# Nanobody variants against ribosomal protein L7Ae

The target is ribosomal protein L7Ae from Eubacteriales: MNNDQHPLLGALGLCRKAGKLLHGYDRVQENALRGKVALVLLTSDASERTVSHMKDACDGIVACEQMPLTSADLAMLTPKPAAVFGVTDEHLAQLCAKYL

Starting nanobody, numbered sequentially along the chain: EVQLVESGGGLVQPGGSLRLSCAASGFTFSNAQMGWFRQAPGQEREFVAWINPDGGRTYYSDSAKGRFTISRDNAKNTVYLQMNSLKPEDTGVYFCAKVQPVRRFRFGEFSWGQGTQVTVSS

A model of the two together, with the target as the first chain:
Amino acid sequence: MNNDQHPLLGALGLCRKAGKLLHGYDRVQENALRGKVALVLLTSDASERTVSHMKDACDGIVACEQMPLTSADLAMLTPKPAAVFGVTDEHLAQLCAKYL
Amino acid sequence: EVQLVESGGGLVQPGGSLRLSCAASGFTFSNAQMGWFRQAPGQEREFVAWINPDGGRTYYSDSAKGRFTISRDNAKNTVYLQMNSLKPEDTGVYFCAKVQPVRRFRFGEFSWGQGTQVTVSS
């Protein structure tokens, strides 16, 4: 889905505005392993290695889901393209999960 | 009630080894993901390693890879951390952790032991 109006894009925009959206593999993983992330989201175009490694790190700790949006679809949310996102608020994580 | 009791810490010279143990009770140990964290003075608690319930999968921090090994004995309700090639920067209190995944997109719930002191100094 390459539409700016996809509901998940809107939900992630709310996360960013609220200061509750992390991006980038290392930052998201570090915070997830410290229990500070309620949902890890991987872009649909994340590499197989990235998906495998992030799911392994999060297994048993936090939900880690692939989303129906590419890194390019989300480029306006970050200063540079990212394939890994972390939602750091439980209510906003539940909102995002509705569109998975 | 979840109880986690760490042991095996102590004073060791750089390059030395220690084996930490964590005795667990108050939950079904074989269903739980277990791990180790550490905390140096003035620092936040830092992830060291996780091990899944059957012991078939492990995950290590970059600082632990190649030097530390997490393992578990489900018959004894015990998780271990074998620490080799110890360095002064490994000094800290080591905590056993149990995490319960929350399936409704929530933060993981962590249970902690009291910790065991590891001091690496020349």

All structures and changes in binding described here are computed predictions, with no laboratory measurement behind them.

## 1. Y59F/F105Y

With Y59F/F105Y, the nanobody is expected to be a stronger binder, and this design becomes the parent sequence. In CDR2, F59 gives up the tyrosine's hydrogen bond to target Q29 but rests against Q29 and A57. In CDR3, Y105 keeps the ring's contacts with target L39, A63, A93 and A97, reaches Q94 and hydrogen bonds to E65. The added hydroxyl plausibly suits the polar rim of this hydrophobic patch, although either swap could account for the gain.

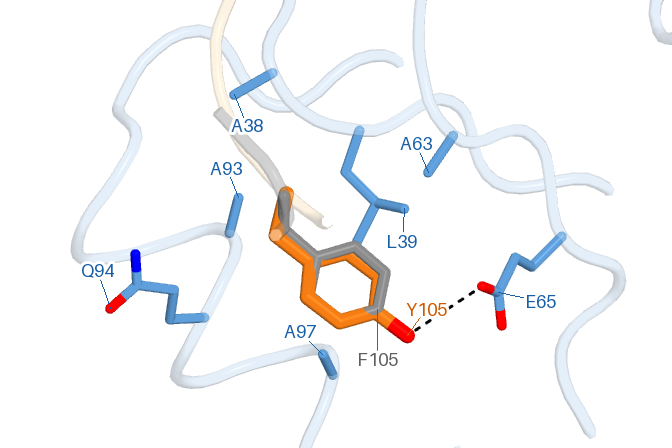
F105Y near target L39, E65 and Q94, with the old side chain in gray, the new one in orange and target residues in blue. The close-ups each come from a single predicted structure, whose polar contacts are dashed; the discussion ignores those that don't recur across predictions.

## 2. W50K

Predicted affinity rises sharply with W50K, which is carried forward. The CDR2 tryptophan lies against target I61. Lysine preserves that contact, adds A57 and hydrogen bonds to the backbone of target D56, A57 and D59, while binder F110 loses target G35. Carbonyls at the end of a helix are good partners for an ammonium group, which probably explains the improvement.

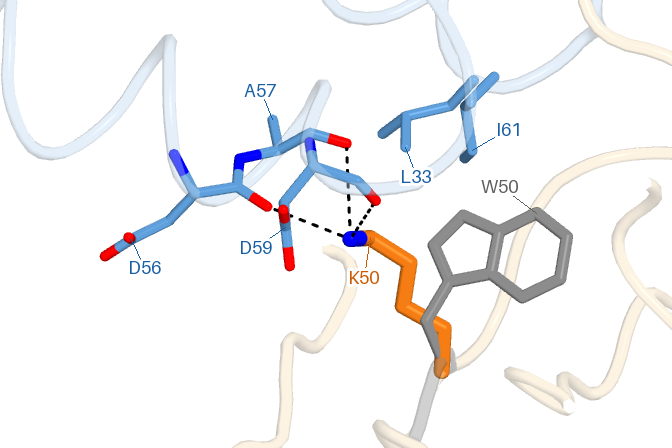
W50K beside target D56, A57, D59 and I61.

## 3. F59L/Y105G

The F59L/Y105G design ranks far worse than the parent sequence. L59 still touches target A57 but exchanges D56 for L33. G105 makes backbone hydrogen bonds to target A38 and Q94, at the cost of all the tyrosine's packing and its bond to E65. Emptying that patch is a likely penalty, though the swaps are not tested separately.

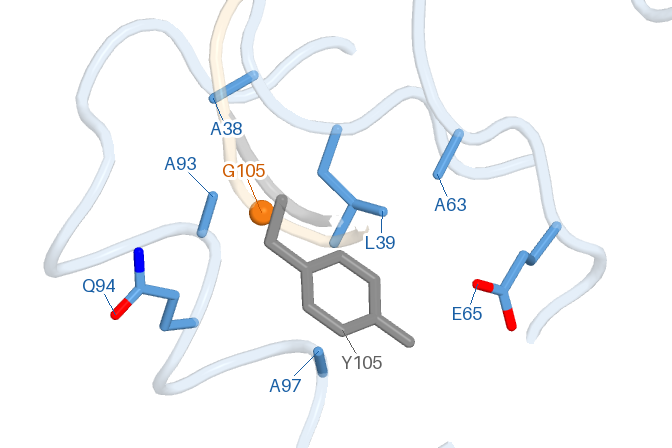
Y105G among target A38, L39, E65 and Q94.

## 4. F107R

F107R weakens the modelled interaction and is not kept. The CDR3 phenylalanine lies across target G35 to A38, T88 and E90. Arginine retains most of these contacts and the backbone hydrogen bond to E90, but replaces packing against T88 with a bond to its backbone. A flexible, charged chain may cover this surface less well than a flat ring.

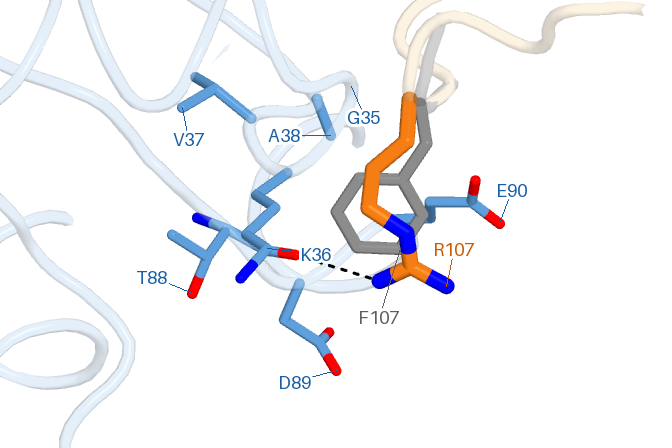
F107R against target G35 to A38, T88 and E90.

## 5. K50W/F107R

Together, K50W/F107R are predicted to be severely damaging. R107 behaves as in design 4, while W50 touches target L33 and I61 without the lysine's hydrogen bonds. The loss exceeds that of F107R alone, supporting the view that tryptophan's bulk cannot replace polar contacts at the helix end.

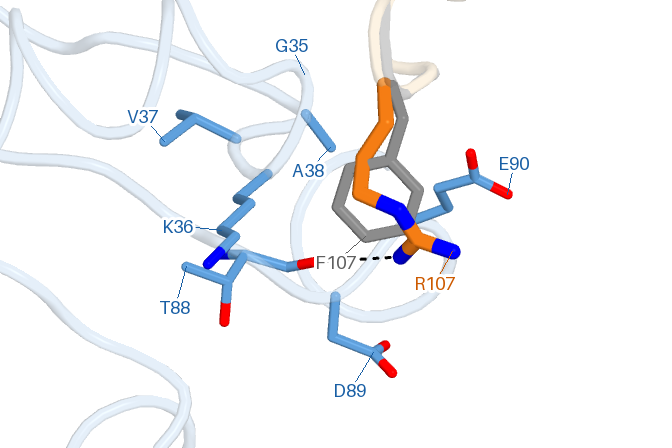
The F107R swap of this pair, with target K36, V37, T88 and E90.

## 6. Y105I

Y105I is expected to give a much weaker binder. The parent tyrosine spans the target patch around L39, A63 and A97 and bonds to E65, whereas the variant cannot be placed reliably. Isoleucine is shorter, branched and has no hydroxyl, so hydrophobicity alone seems insufficient here.

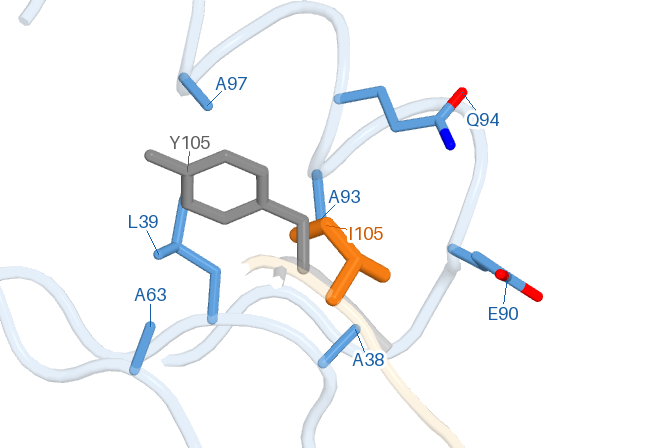
Y105I with target L39, A63, A93 and A97.

## 7. F59Q

Predicted affinity falls steeply with F59Q. The phenylalanine rests on target D56 and A57, and a flexible amide may be a poor substitute on this helix surface. The variant's binding orientation is too uncertain to assign new contacts.

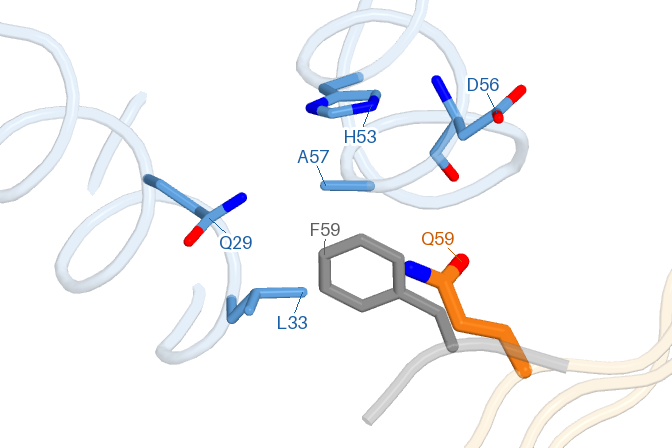
F59Q near target Q29, D56 and A57.

## 8. R106Y

R106Y is predicted to be tolerated, ranking about level with the parent sequence, which stays in place. In CDR3, tyrosine lies against target E90 as arginine does, and also reaches Q94. A positive charge therefore appears dispensable at this position.

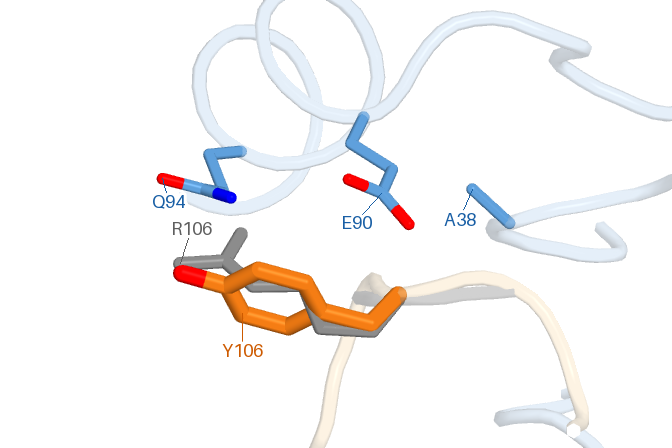
R106Y alongside target A38, E90 and Q94.

## 9. F59H

The F59H design ranks worse. Histidine holds the contact with target A57 but loses D56. Its penalty is milder than glutamine's, suggesting that an aromatic ring helps and that a larger, less polar one fits better.

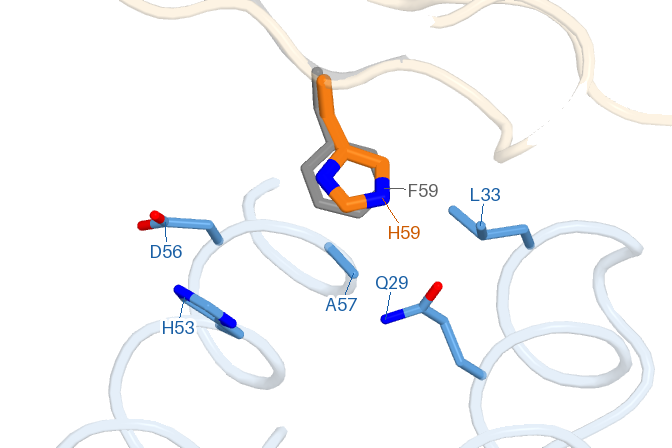
F59H beside target H53, D56 and A57.

## 10. R106S/F107S

The modelled interaction gets much weaker with R106S/F107S. S106 still meets target E90, but S107 only grazes G35 to A38 and I61, and binder Y105 loses its bond to target E65. Removing the broad phenyl surface may loosen the whole loop, though S106 could share the responsibility.

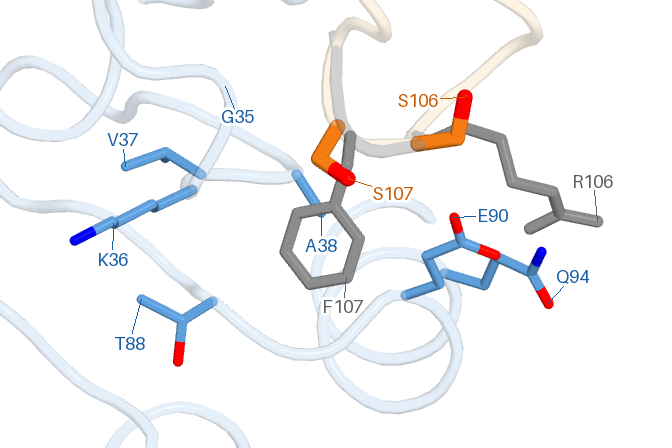
R106S/F107S with target K36, A38, T88 and E90.

## 11. R106L

R106L is predicted to be highly damaging. Arginine leans on target E90, whereas leucine finds no lasting partner. Its binder neighbours also suffer: Y105 loses the bond to target E65, and F107 loses target G35. Since tyrosine is tolerated, position 106 may need a long side chain with a polar tip to keep CDR3 seated.

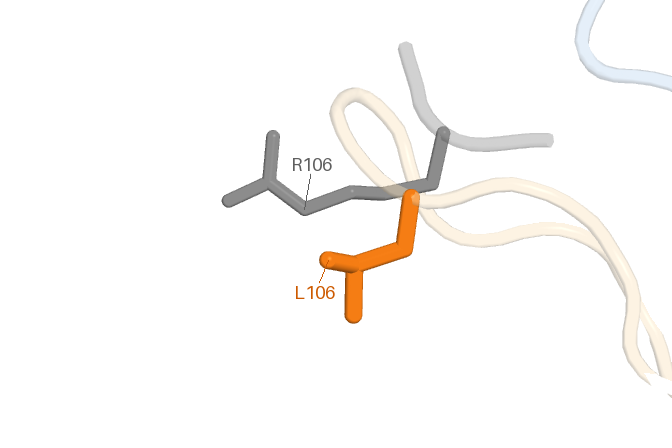
R106L, with the old binder laid onto the new pose and no target residue near enough to draw.

## 12. Q33H

Predicted affinity is essentially unchanged by Q33H, and the parent sequence keeps glutamine. This CDR1 swap trades a hydrogen bond to the backbone of target D59 for packing against G60, apparently an even exchange.

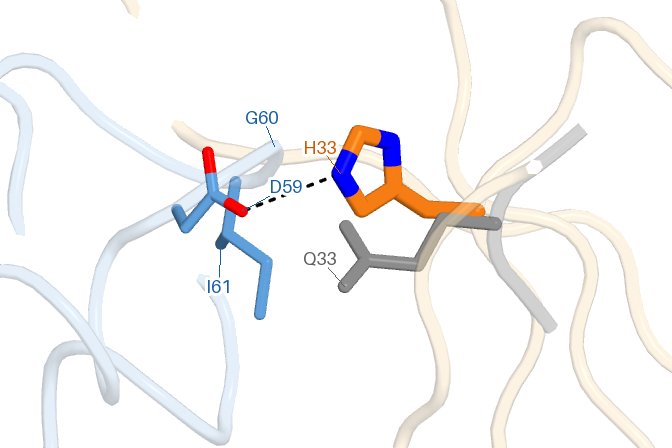
Q33H next to target D59, G60 and I61.

## 13. F59N/F110I

F59N/F110I ranks far below the parent sequence. The swaps remove the rings that cover target D56 and A57 (from F59) and I61 (from F110 in CDR3), and no dependable binding mode emerges. The result echoes the amide in design 7, but the share due to F110I is unknown.

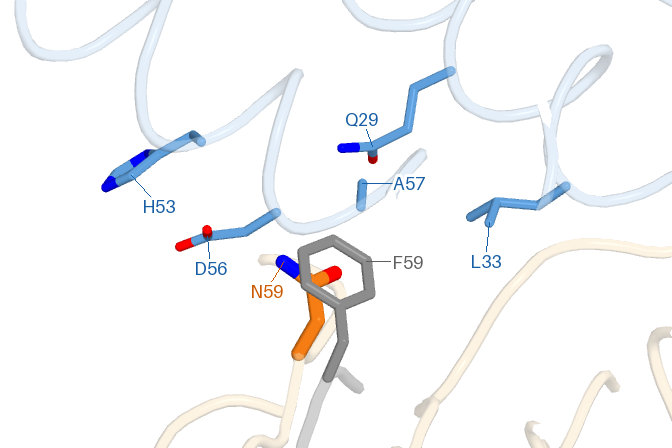
F59N near target Q29, D56 and A57.

## 14. Y105H

A much weaker binder is expected from Y105H. The complex is too uncertain to show what replaces the tyrosine's contacts. Although aromatic, histidine may be too small and polar to fill the patch at target L39 and A63 while also reaching E65.

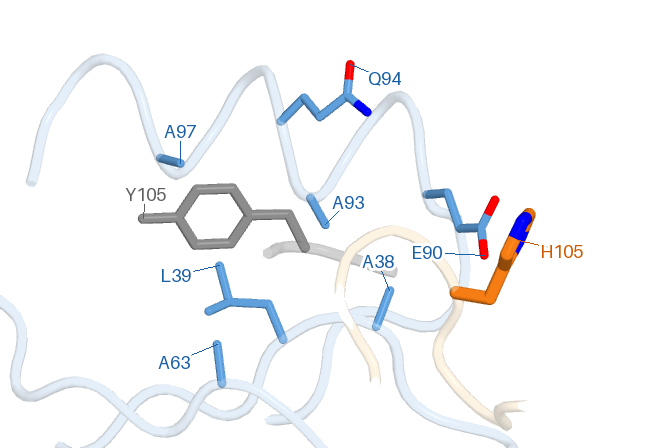
Y105H laid onto the earlier design's pose, with target L39, A63, A93 and A97.

## 15. G108A

G108A is predicted to be advantageous and joins the parent sequence. The CDR3 glycine only brushes target G35, V37 and I61, while alanine settles against I61. Binder K50 gains target L33, although F107 loses target G35 and F110 leaves target I61. The methyl group probably fills a small gap and may also stiffen the loop.

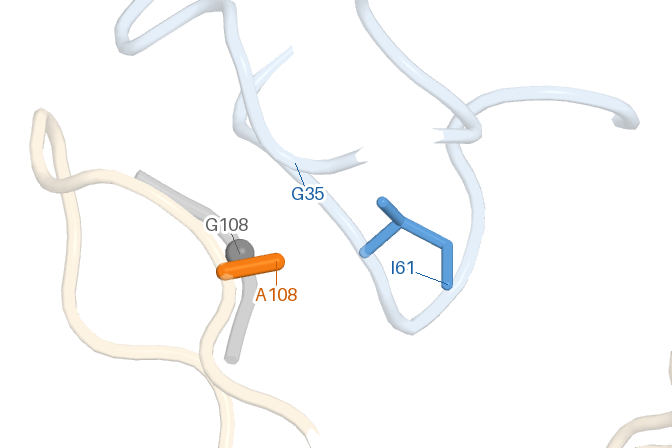
G108A with target G35 and I61.

## 16. F59Y/V99L

Relative to the new parent sequence, predicted affinity falls with F59Y/V99L. Y59 regains its hydrogen bond to target Q29 and keeps D56 and A57, and L99 in CDR3 touches target I61 as valine does. Binder R57 gains a salt bridge to target D56, while K50 loses target L33. These contacts do not clearly explain the decline.

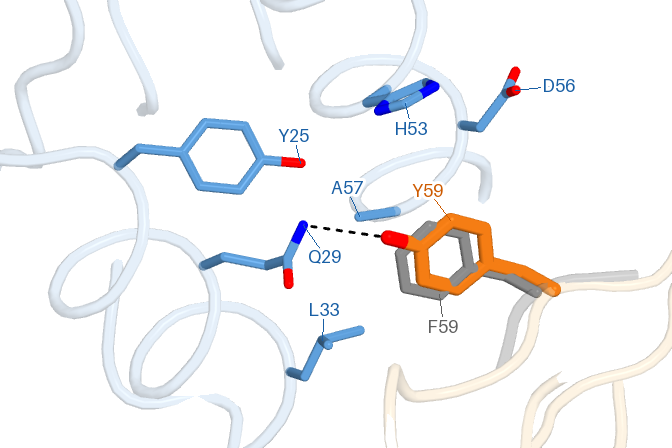
F59Y among target Q29, L33, D56 and A57.

## 17. R104T/F110N

R104T/F110N makes the modelled interaction far weaker. In CDR3, T104 touches target A97 in place of the arginine's salt bridge to E65, and N110 skims target G60 where phenylalanine met R34. The nanobody shifts, gaining contacts with target H53 and I61 but breaking the bond from Q33 to target D59 and the salt bridges from framework E44 to target R34 and K36. Either swap could drive this rearrangement.

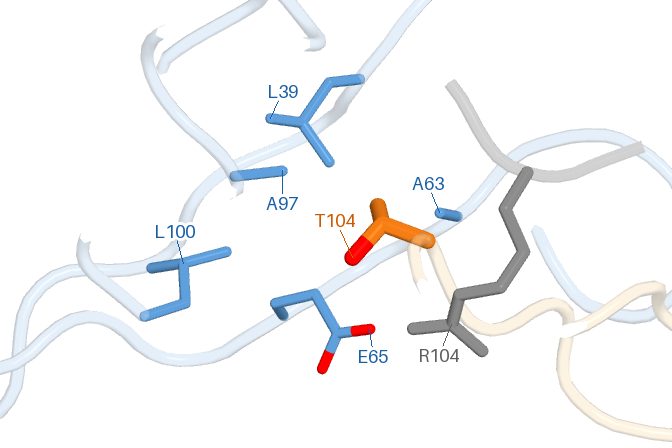
R104T near target E65, A97 and L100.

## 18. K50Y/F110E

K50Y/F110E ranks much worse and yields no trustworthy model of the complex. Tyrosine is unlikely to reproduce the lysine's bonds to the backbone of target D56, A57 and D59, and glutamate removes the ring lying against target R34. Their separate effects remain unresolved.

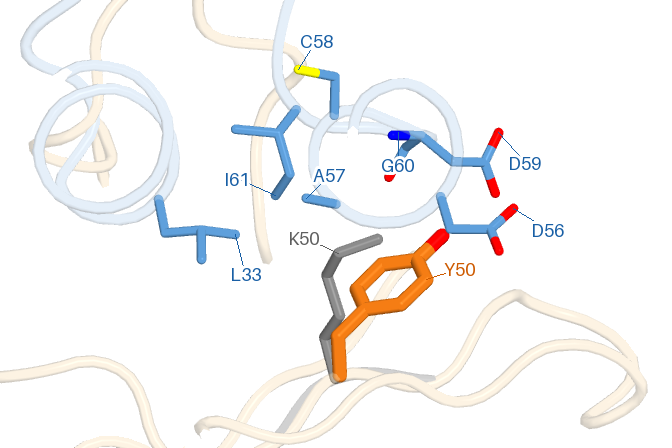
K50Y laid onto the earlier design's pose, with target D56, A57, D59 and I61.

## Final sequence and interface preferences

Design 15, carrying W50K/Y59F/F105Y/G108A, ranks best overall and is expected to be a far stronger binder than the starting nanobody.

Its sequence is: EVQLVESGGGLVQPGGSLRLSCAASGFTFSNAQMGWFRQAPGQEREFVAKINPDGGRTFYSDSAKGRFTISRDNAKNTVYLQMNSLKPEDTGVYFCAKVQPVRRYRFAEFSWGQGTQVTVSS

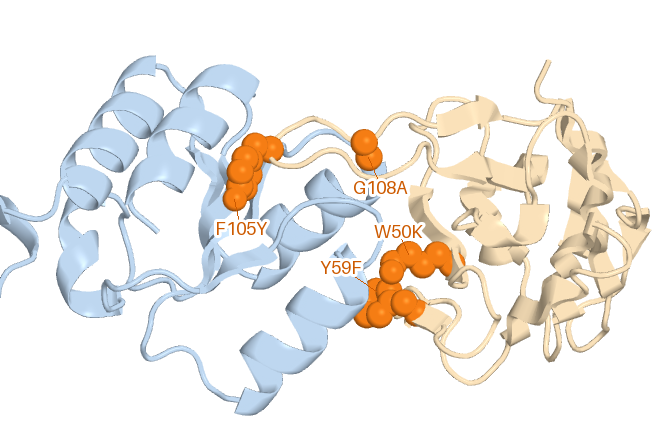
The whole final complex, with the target in pale blue, the binder in pale orange and side chains that differ from the start as orange spheres.

In CDR2, the predictions favor lysine at position 50, donating hydrogen bonds to the target backbone at D56, A57 and D59, and phenylalanine at 59, lying along the same helix. In CDR3, they favor a large aromatic residue at 105 for the target patch of L39, A63, A93 and A97, with tyrosine also reaching E65. They further favor arginine or tyrosine at 106 beside target E90, phenylalanine at 107 across target K36 to A38, and alanine over glycine at 108 against target I61. Binder position 33 accepts glutamine or histidine.

The swaps to avoid, on these predictions, are tryptophan at 50, smaller polar residues at 59, isoleucine or histidine at 105, leucine at 106 and arginine at 107. Keeping binder V99, R104 and F110 is also prudent, although the evidence there comes only from paired swaps.